# Mutating a nanobody against the RCK C-terminal domain of TrkA

Our target is the RCK C-terminal domain of TrkA, the Trk system potassium uptake protein of Halomonas elongata.

Target sequence: VNVHSLRRGAAEAIEAIAHGDTQSSKVVGRAIGDIDLPSGTTIGAVVRGKEVLIAHDDVVVESGDHVILFVIDKRRIRDVERLFQV

Starting nanobody, numbered sequentially along the chain: QVQLQESGGGLVQAGGSLRLSCAASGSISSFNKVGWYRQAPGKLRELVAAIYRRGNTDYADSVKGRFTISRDNAKNTVYLQMNSLKAEDTAVYYCNARRSSGFSTDKYWGQGTQVTVSS

In silico complex, binder last:
């Protein structure tokens, strides 16, 4: 997970890479609207190869995707890490 | 304001079955996640099962294969079918619904229904 601080730590931008498959991952194979995000967290974009997908609720995350999240409480970063663990 | 009302709890012998219902006063399809949580005396509240808007489900390891969550959008009701009940399933079961928009999350809780499994 890569973390980028915004506005002197008021929020964090996080890049997480989706690994695994629909059996091992809580993220792969799920539409964004069905991902159990920590409180104060939202997905902004999905980077797939050279494409950037705007994070609509219907976008399905695939293995290898780089998911861009915003977190307003840096204490939730650990929860994001757990969400993307296989 | 959305209200959630649980029903279907009670006393049951080990090995038995119960079906819990969570009826919503508004459209259940507007929620990202509807789930069942339970809390036994002296323990923290834990997630038992959840169903998401597009049909994905999650289960606690302790209930996999025994419990099934399902949803009837026309009746605005979420169900928890509990089979092969064990004494350790004894708890108050709560329905929870979550609606998220951007960073905001609205959470709604029912009052709970007691499930008691006798051995």
């Amino acid at each position: 997970v890569n973390v980028h601080s915004l506005r002197r730590g008021a929020a964090e931008a996080i890049e997480a890479i989706a690994h695994g498959d629909t059996q091992s991952s809580k993220v792969v194979g799920r539409a964004i609207g069905d991902i159990d995000l920590p409180s104060g967290t939202t997905i902004g974009a999905v980077v797939r190869g050279k494409e950037v997908l705007i994070a609509h609720d219907d976008v399905v995350v695939e293995s290898g995707d780089h998911v861009i999240l915003f977190v307003i409480d840096k204490r939730r970063i650990r929860d994001v890490e757990r969400l993307f663990q296989v | 304001q959305v209200q959630l009302q649980e029903s279907g709890g009670g006393l049951v012998q080990a090995g038995g079955s119960l079906r819990l219902s969570c009826a919503a006063s508004g459209s259940i399809s507007s929620f990202n996640k509807v789930g069942w949580y339970r809390q036994a005396p002296g323990k923290l509240r834990e997630l038992v099962a959840a169903i998401y808007r597009r049909g994905n489900t999650d289960y606690a390891d302790s209930v996999k294969g025994r419990f099934t969550i399902s949803r009837d959008n026309a009746k605005n009701t979420v169900y928890l079918q509990m089979n092969s009940l064990k004494a350790e399933d004894t708890a108050v079961y709560y329905c929870n619904a979550r609606r998220s928009s951007g960073f905001s999350t609205d959470k709604y809780w029912g009052q709970g229904t007691q499930v008691t499994v006798s051995s």

Every structure and outcome here comes from a prediction model, so real binding may differ.

## Design 1: p.Arg54Tyr/p.Asn56Ser

We begin in the binder's CDR2. Arg54 touches target Asp34 and Asp57 and forms a salt bridge with target Asp58. Asn56 lies against target Arg30 and hydrogen-bonds to Asp34.

I flag this pair as probably tighter than the starting design, and it becomes our reference. Tyr54 gives up the salt bridge but spreads across target Ala31, Gly33, Asp34, Asp57 and Asp58, while Ser56 keeps the asparagine's contacts. The ring's broader coverage may help, though we cannot yet separate the two mutations.

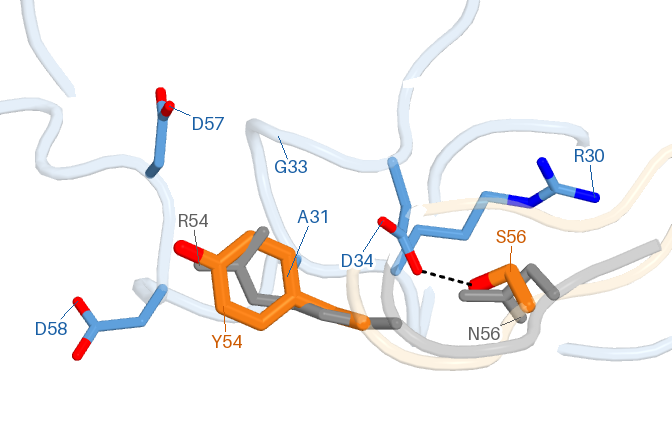
Binder mutations p.Arg54Tyr/p.Asn56Ser, with old side chains gray, new ones orange, and target Arg30, Ala31, Gly33, Asp34, Asp57 and Asp58 blue. The close-ups each come from a single predicted structure, whose polar contacts are dashed; the description keeps to bonds found in a majority of the models.

## Design 2: p.Asp58Tyr

The binder has its own Asp58, in CDR2, which forms a salt bridge with target Arg30.

As for tyrosine here, the binder is predicted to end up binding far worse. The model cannot place it reliably. Presumably a bulky, neutral ring is a poor substitute for a carboxylate facing arginine.

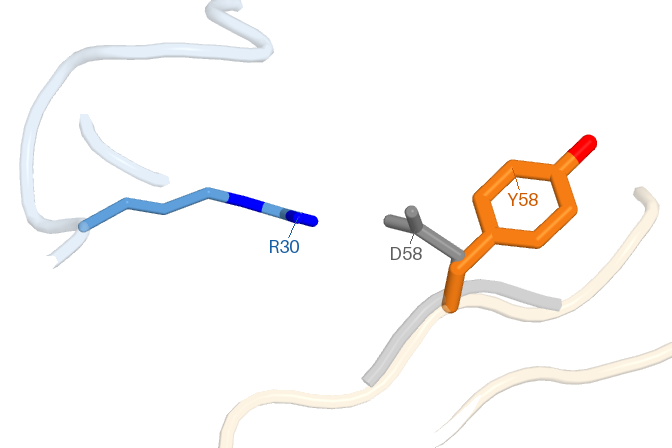
Binder p.Asp58Tyr overlaid on the reference pose, beside target Arg30.

## Design 3: p.Lys33Thr/p.Tyr52Leu

Binder Lys33, in CDR1, pairs its charge with target Asp36. Binder Tyr52, in CDR2, rests against target Asp34 and Asp36.

The double change seems to hurt predicted binding badly. Thr33 makes no lasting contact, Leu52 reaches only Asp34, and the pose shifts. Binder Tyr54 and Ser56 find new hydrogen bonds, but Tyr54 leaves target Ala31, and binder Arg53 and Arg98 lose their salt bridges to target Asp57 and Asp36, respectively. Stripping Asp36 of its partners is a likely cause.

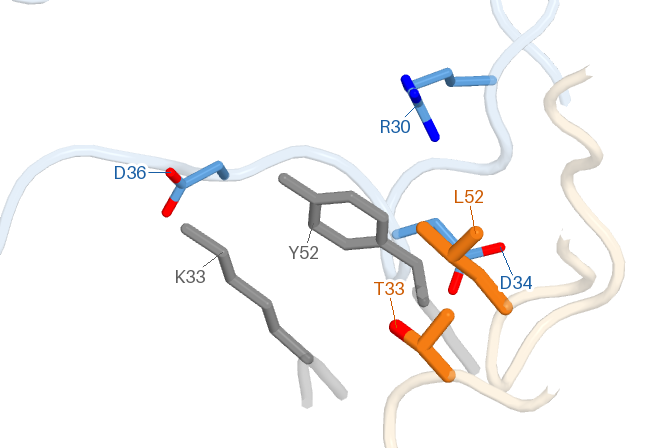
Binder p.Lys33Thr/p.Tyr52Leu with target Arg30, Asp34 and Asp36.

## Design 4: p.Tyr54Thr

Back to binder Tyr54, which covers the target loops at Ala31 and Asp57 and the short helix at Gly33 and Asp34.

Threonine against this target is predicted to be strongly unfavorable. No dependable pose emerges. Threonine has a hydroxyl too, but is probably too short to span that surface.

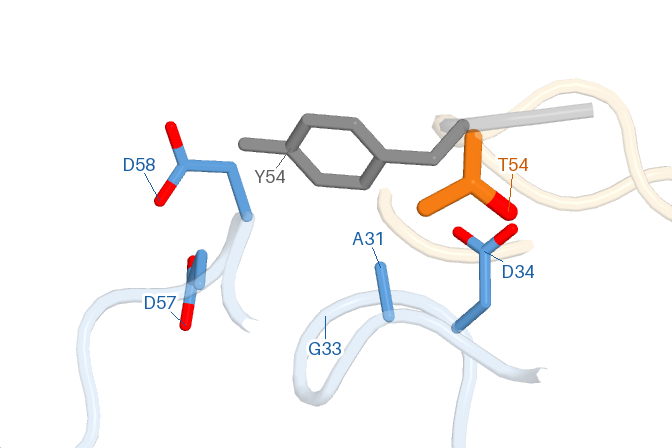
Binder p.Tyr54Thr overlaid on the reference pose, near target Ala31, Gly33, Asp34, Asp57 and Asp58.

## Design 5: p.Thr57Ile

Binder Thr57, in CDR2, only grazes target Arg30.

With isoleucine, predicted affinity rises, and we carry this design forward as the reference. Ile57 itself has no persistent target contact, yet three hydrogen bonds appear elsewhere: binder Asn32 to the backbone of target Gly33, binder Tyr52 to target Asp36, and binder Phe103 to target Gly40, backbone to backbone. The effect looks indirect, perhaps through a settling of CDR2.

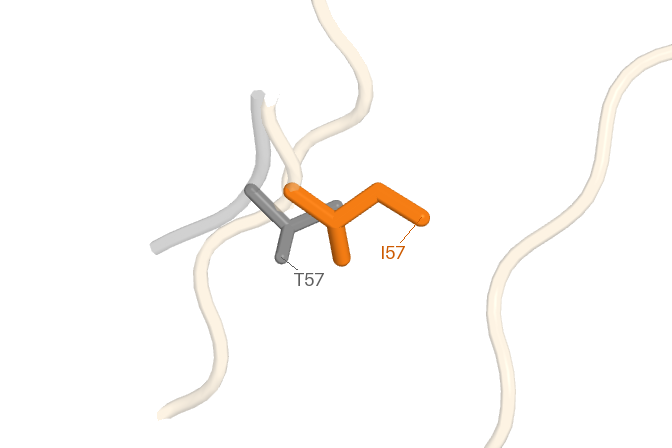
Binder p.Thr57Ile, with no target residue close enough to draw.

## Design 6: p.Val34Met/p.Ser56His

Binder Val34, in CDR1, has no regular contact with the target. Binder Ser56 touches target Asp34 and holds it with two hydrogen bonds, one involving backbone.

I flag this design as probably looser than the reference. Met34 also stays off the target. His56 leans against target Arg30 and keeps only the backbone bond to Asp34. Losing the serine's other bond may be the cost, although methionine could be disturbing the binder internally.

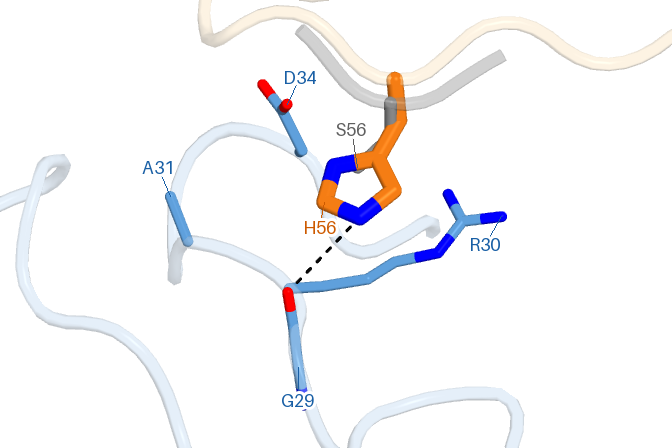
Binder p.Ser56His with target Gly29, Arg30, Ala31 and Asp34.

## Design 7: p.Tyr52Arg/p.Ser56Asn

Binder Tyr52 now hydrogen-bonds to target Asp36 while lying against it and Asp34. Binder Ser56 supplies its two bonds to Asp34.

As for this pair, we expect much worse binding. The model gives no trustworthy complex. Arginine might seem a natural partner for two aspartates, but it may lack the ring's fit, and the asparagine could share the blame.

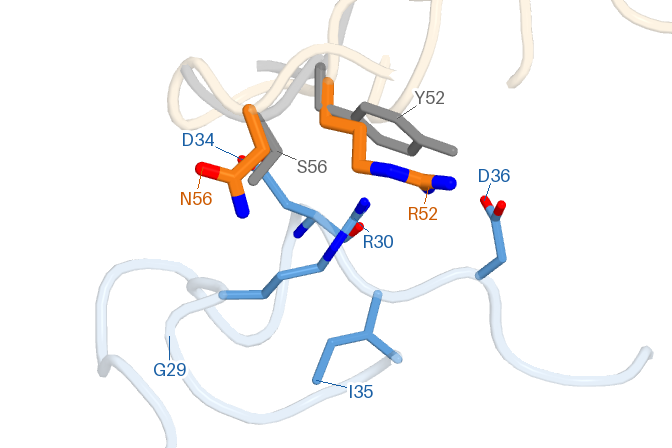
Binder p.Tyr52Arg/p.Ser56Asn overlaid on the reference pose, near target Gly29, Arg30, Asp34, Ile35 and Asp36.

## Design 8: p.Ser56Asn/p.Asp58Glu

Again we replace binder Ser56, the partner of target Asp34. We also change binder Asp58, which bridges to target Arg30 while sitting near the like charge of target Asp36.

The change seems to hurt binding in the model. Glu58 keeps both the salt bridge and the awkward neighbor. Asn56, like histidine earlier, touches Arg30 and retains only the backbone bond to Asp34. Serine may fit best here, but the longer acid could also contribute.

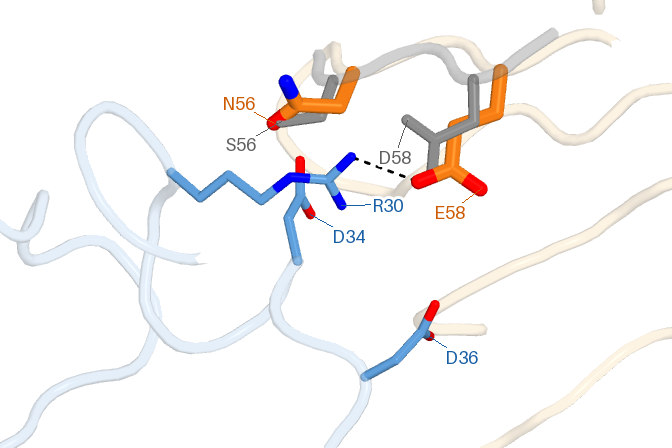
Binder p.Ser56Asn/p.Asp58Glu with target Arg30, Asp34 and Asp36.

## Design 9: p.Tyr54Asn

Here an amide replaces binder Tyr54, the ring stretching from target Ala31 and Asp34 across to target Asp57 and Asp58.

For this target, asparagine is computed to be very unfavorable. The binder's placement becomes uncertain. Together with threonine, this suggests that a small polar group cannot stand in for tyrosine.

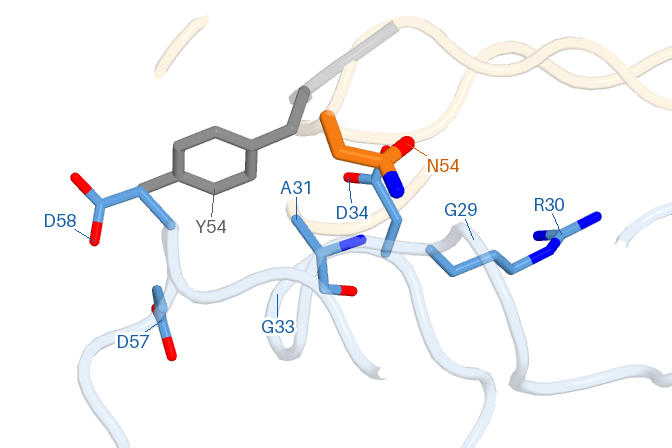
Binder p.Tyr54Asn overlaid on the reference pose, near target Gly29, Arg30, Ala31, Gly33, Asp34, Asp57 and Asp58.

## Design 10: p.Tyr52Asn

Now we change binder Tyr52 alone, with its contact to target Asp34 and its hydrogen bond to target Asp36.

With asparagine, predicted affinity falls steeply. We get no convincing pose, but we do learn that this position matters by itself. Asparagine can donate hydrogen bonds, so what it lacks is probably reach and a flat surface.

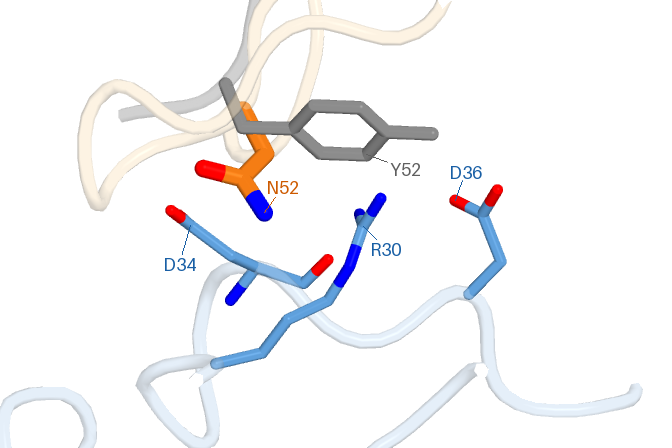
Binder p.Tyr52Asn overlaid on the reference pose, near target Arg30, Asp34 and Asp36.

## Design 11: p.Tyr54Phe

This mutation removes only the hydroxyl from binder Tyr54, which lies over target Ala31, Gly33 and three aspartates.

I flag it as probably far looser than the reference. The model cannot settle on a complex. The contacts don't explain this, since the tyrosine's only identified hydrogen bond involves backbone. Perhaps such an acidic patch needs a ring with a polar tip.

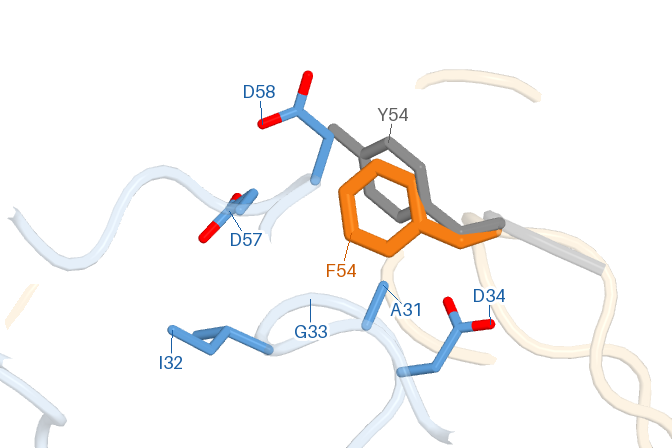
Binder p.Tyr54Phe overlaid on the reference pose, near target Ala31, Ile32, Gly33, Asp34, Asp57 and Asp58.

## Design 12: p.Tyr54Arg

Next we restore the starting arginine in place of binder Tyr54, whose contacts include target Ala31 and Gly33 as well as the aspartates.

As for this reversal, the binder is expected to bind worse. Arg54 forms salt bridges with target Asp57 and Asp58 and hydrogen-bonds to the Asp57 backbone. However, it leaves Ala31 and Gly33, and binder Asn32 and Tyr52 lose their hydrogen bonds to the target. Tyrosine's fit apparently outweighs charge pairing, which supports a role for it in our first design.

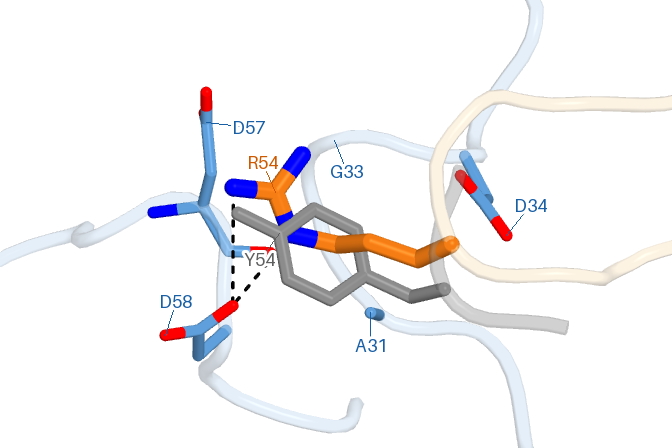
Binder p.Tyr54Arg with target Ala31, Gly33, Asp34, Asp57 and Asp58.

## Design 13: p.Phe31Leu/p.Thr105Val

Neither binder Phe31, in CDR1, nor binder Thr105, in CDR3, makes a consistent target contact.

The change seems to help predicted binding, and this becomes the reference. Leu31 remains uninvolved, but Val105 nestles against target Ser39, and binder Arg98 gains a hydrogen bond to the backbone of target Leu37. Trading a hydroxyl for a methyl may seat CDR3 more closely on this loop, though we cannot exclude a contribution from leucine.

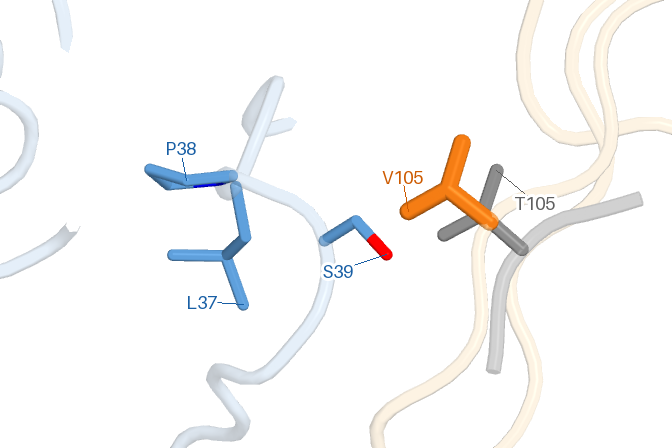
Binder p.Thr105Val with target Leu37, Pro38 and Ser39.

## Design 14: p.Tyr54Thr/p.Gly55Arg

Binder Tyr54 has its broad footprint around target Asp34. Its CDR2 neighbor Gly55 makes a backbone hydrogen bond to that aspartate.

The predicted match between this pair and the target is strongly unfavorable. Arg55 keeps the backbone bond, Thr54 adds a hydrogen bond to Asp34, and binder Arg53 gains a salt bridge to target Asp57. But Thr54 touches only target Ala31 and Asp34. Since threonine alone also fared badly, the missing tyrosine may be explanation enough.

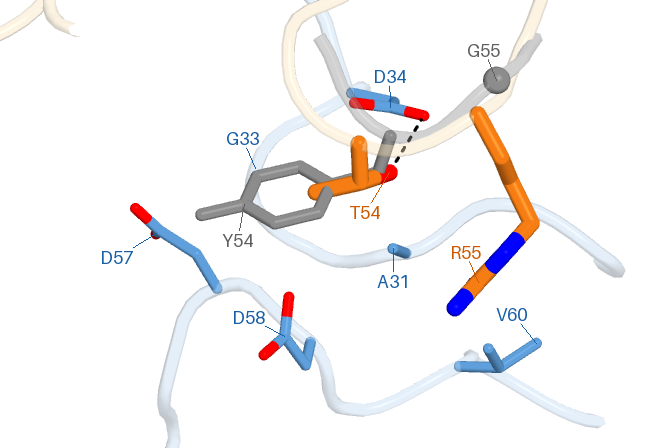
Binder p.Tyr54Thr/p.Gly55Arg with target Ala31, Gly33, Asp34, Asp57, Asp58 and Val60.

## Design 15: p.Tyr54Leu/p.Arg98Glu

Alongside binder Tyr54 and its contacts around target Asp34, we change binder Arg98. This CDR3 residue lies against target Asp36, forms a salt bridge with it, and hydrogen-bonds to the Leu37 backbone.

With both mutations, computed affinity drops sharply. Glu98 puts a negative charge beside Asp36, and Leu54 misses target Ala31 and Asp58. Binder Arg53 gains a salt bridge to target Asp57, but binder Asn32 and Val105 lose their contacts. Repulsion and reduced coverage are both plausible causes.

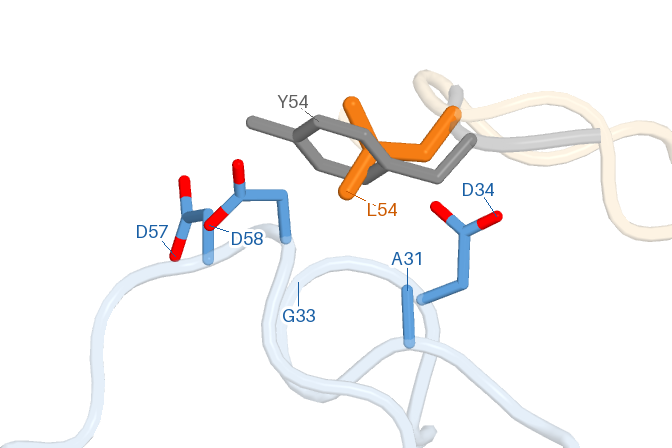
Binder p.Tyr54Leu with target Ala31, Gly33, Asp34, Asp57 and Asp58.

## Design 16: p.Arg53Leu

Binder Arg53, in CDR2, makes a backbone hydrogen bond to target Asp34.

I flag leucine here as probably much looser than the reference. No reliable pose is found, and a backbone bond alone doesn't explain why. Arginine pairs with target Asp57 in some other designs, so its charge may matter near this acidic surface.

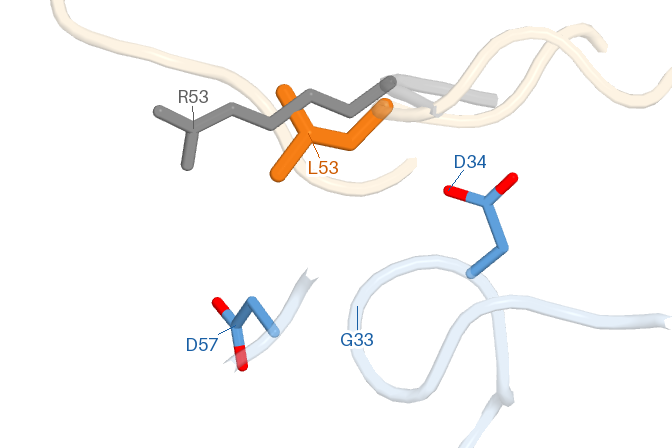
Binder p.Arg53Leu overlaid on the reference pose, near target Gly33, Asp34 and Asp57.

## Design 17: p.Tyr52Asn/p.Ser56Ala

Binder Tyr52 touches target Asp34 and hydrogen-bonds to Asp36, while binder Ser56 bonds twice to Asp34.

As for these mutations, the binder ends up with far worse predicted binding. Its position is again unresolved. Alanine lacks serine's hydroxyl, but Asn52 alone was already very costly, so we learn little about alanine itself.

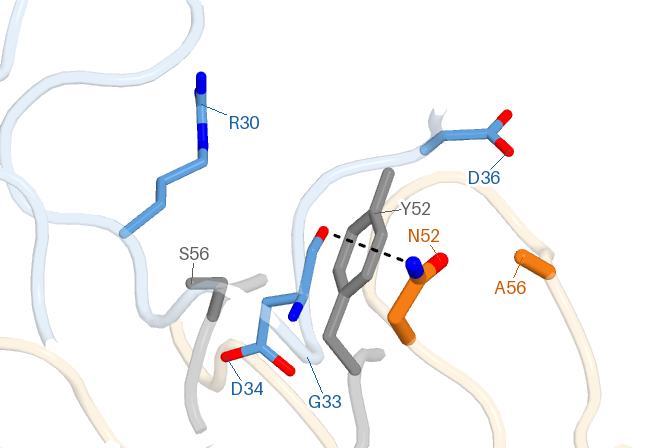
Binder p.Tyr52Asn/p.Ser56Ala overlaid on the reference pose, near target Arg30, Gly33, Asp34 and Asp36.

## What this target wants from a binder

Our best is design 13, carrying p.Phe31Leu/p.Arg54Tyr/p.Asn56Ser/p.Thr57Ile/p.Thr105Val. It is predicted to bind far better than the start, with a confidently modelled interface.

Final sequence: QVQLQESGGGLVQAGGSLRLSCAASGSISSLNKVGWYRQAPGKLRELVAAIYRYGSIDYADSVKGRFTISRDNAKNTVYLQMNSLKAEDTAVYYCNARRSSGFSVDKYWGQGTQVTVSS

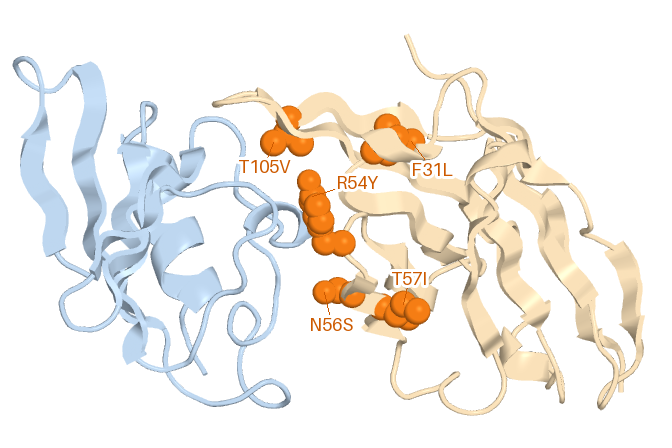
The final complex, with the target pale blue, the binder pale orange, and side chains that differ from the start as orange spheres.

The predictions favor a CDR2 wrapped around target Asp34, with backbone hydrogen bonds from binder residues 53 through 56. They favor tyrosine at binder positions 52 and 54, where every replacement does worse, and arginine at 53. Small, polar serine appears to suit 56, although it is never changed alone.

Charges should stay complementary: binder Lys33 and Arg98 facing target Asp36, and binder Asp58 facing target Arg30. Away from those pairs, the model favors isoleucine at binder position 57, apparently indirectly, and valine at 105 beside target Ser39, seen only together with Leu31.

Some contacts come from positions we never mutate. Binder Asn32 and Gly102 hydrogen-bond to target Gly33 and Thr42, respectively, and binder Phe103 lays its ring against target Gly40, Thr41, Thr42, Phe70 and Ile72.

The predictions argue against shrinking either tyrosine, removing the hydroxyl at binder position 54, putting a bulky neutral residue at 58, or bringing another acid up to target Asp36. Even on this aspartate-rich surface, they favor a well-fitted tyrosine over an extra salt bridge.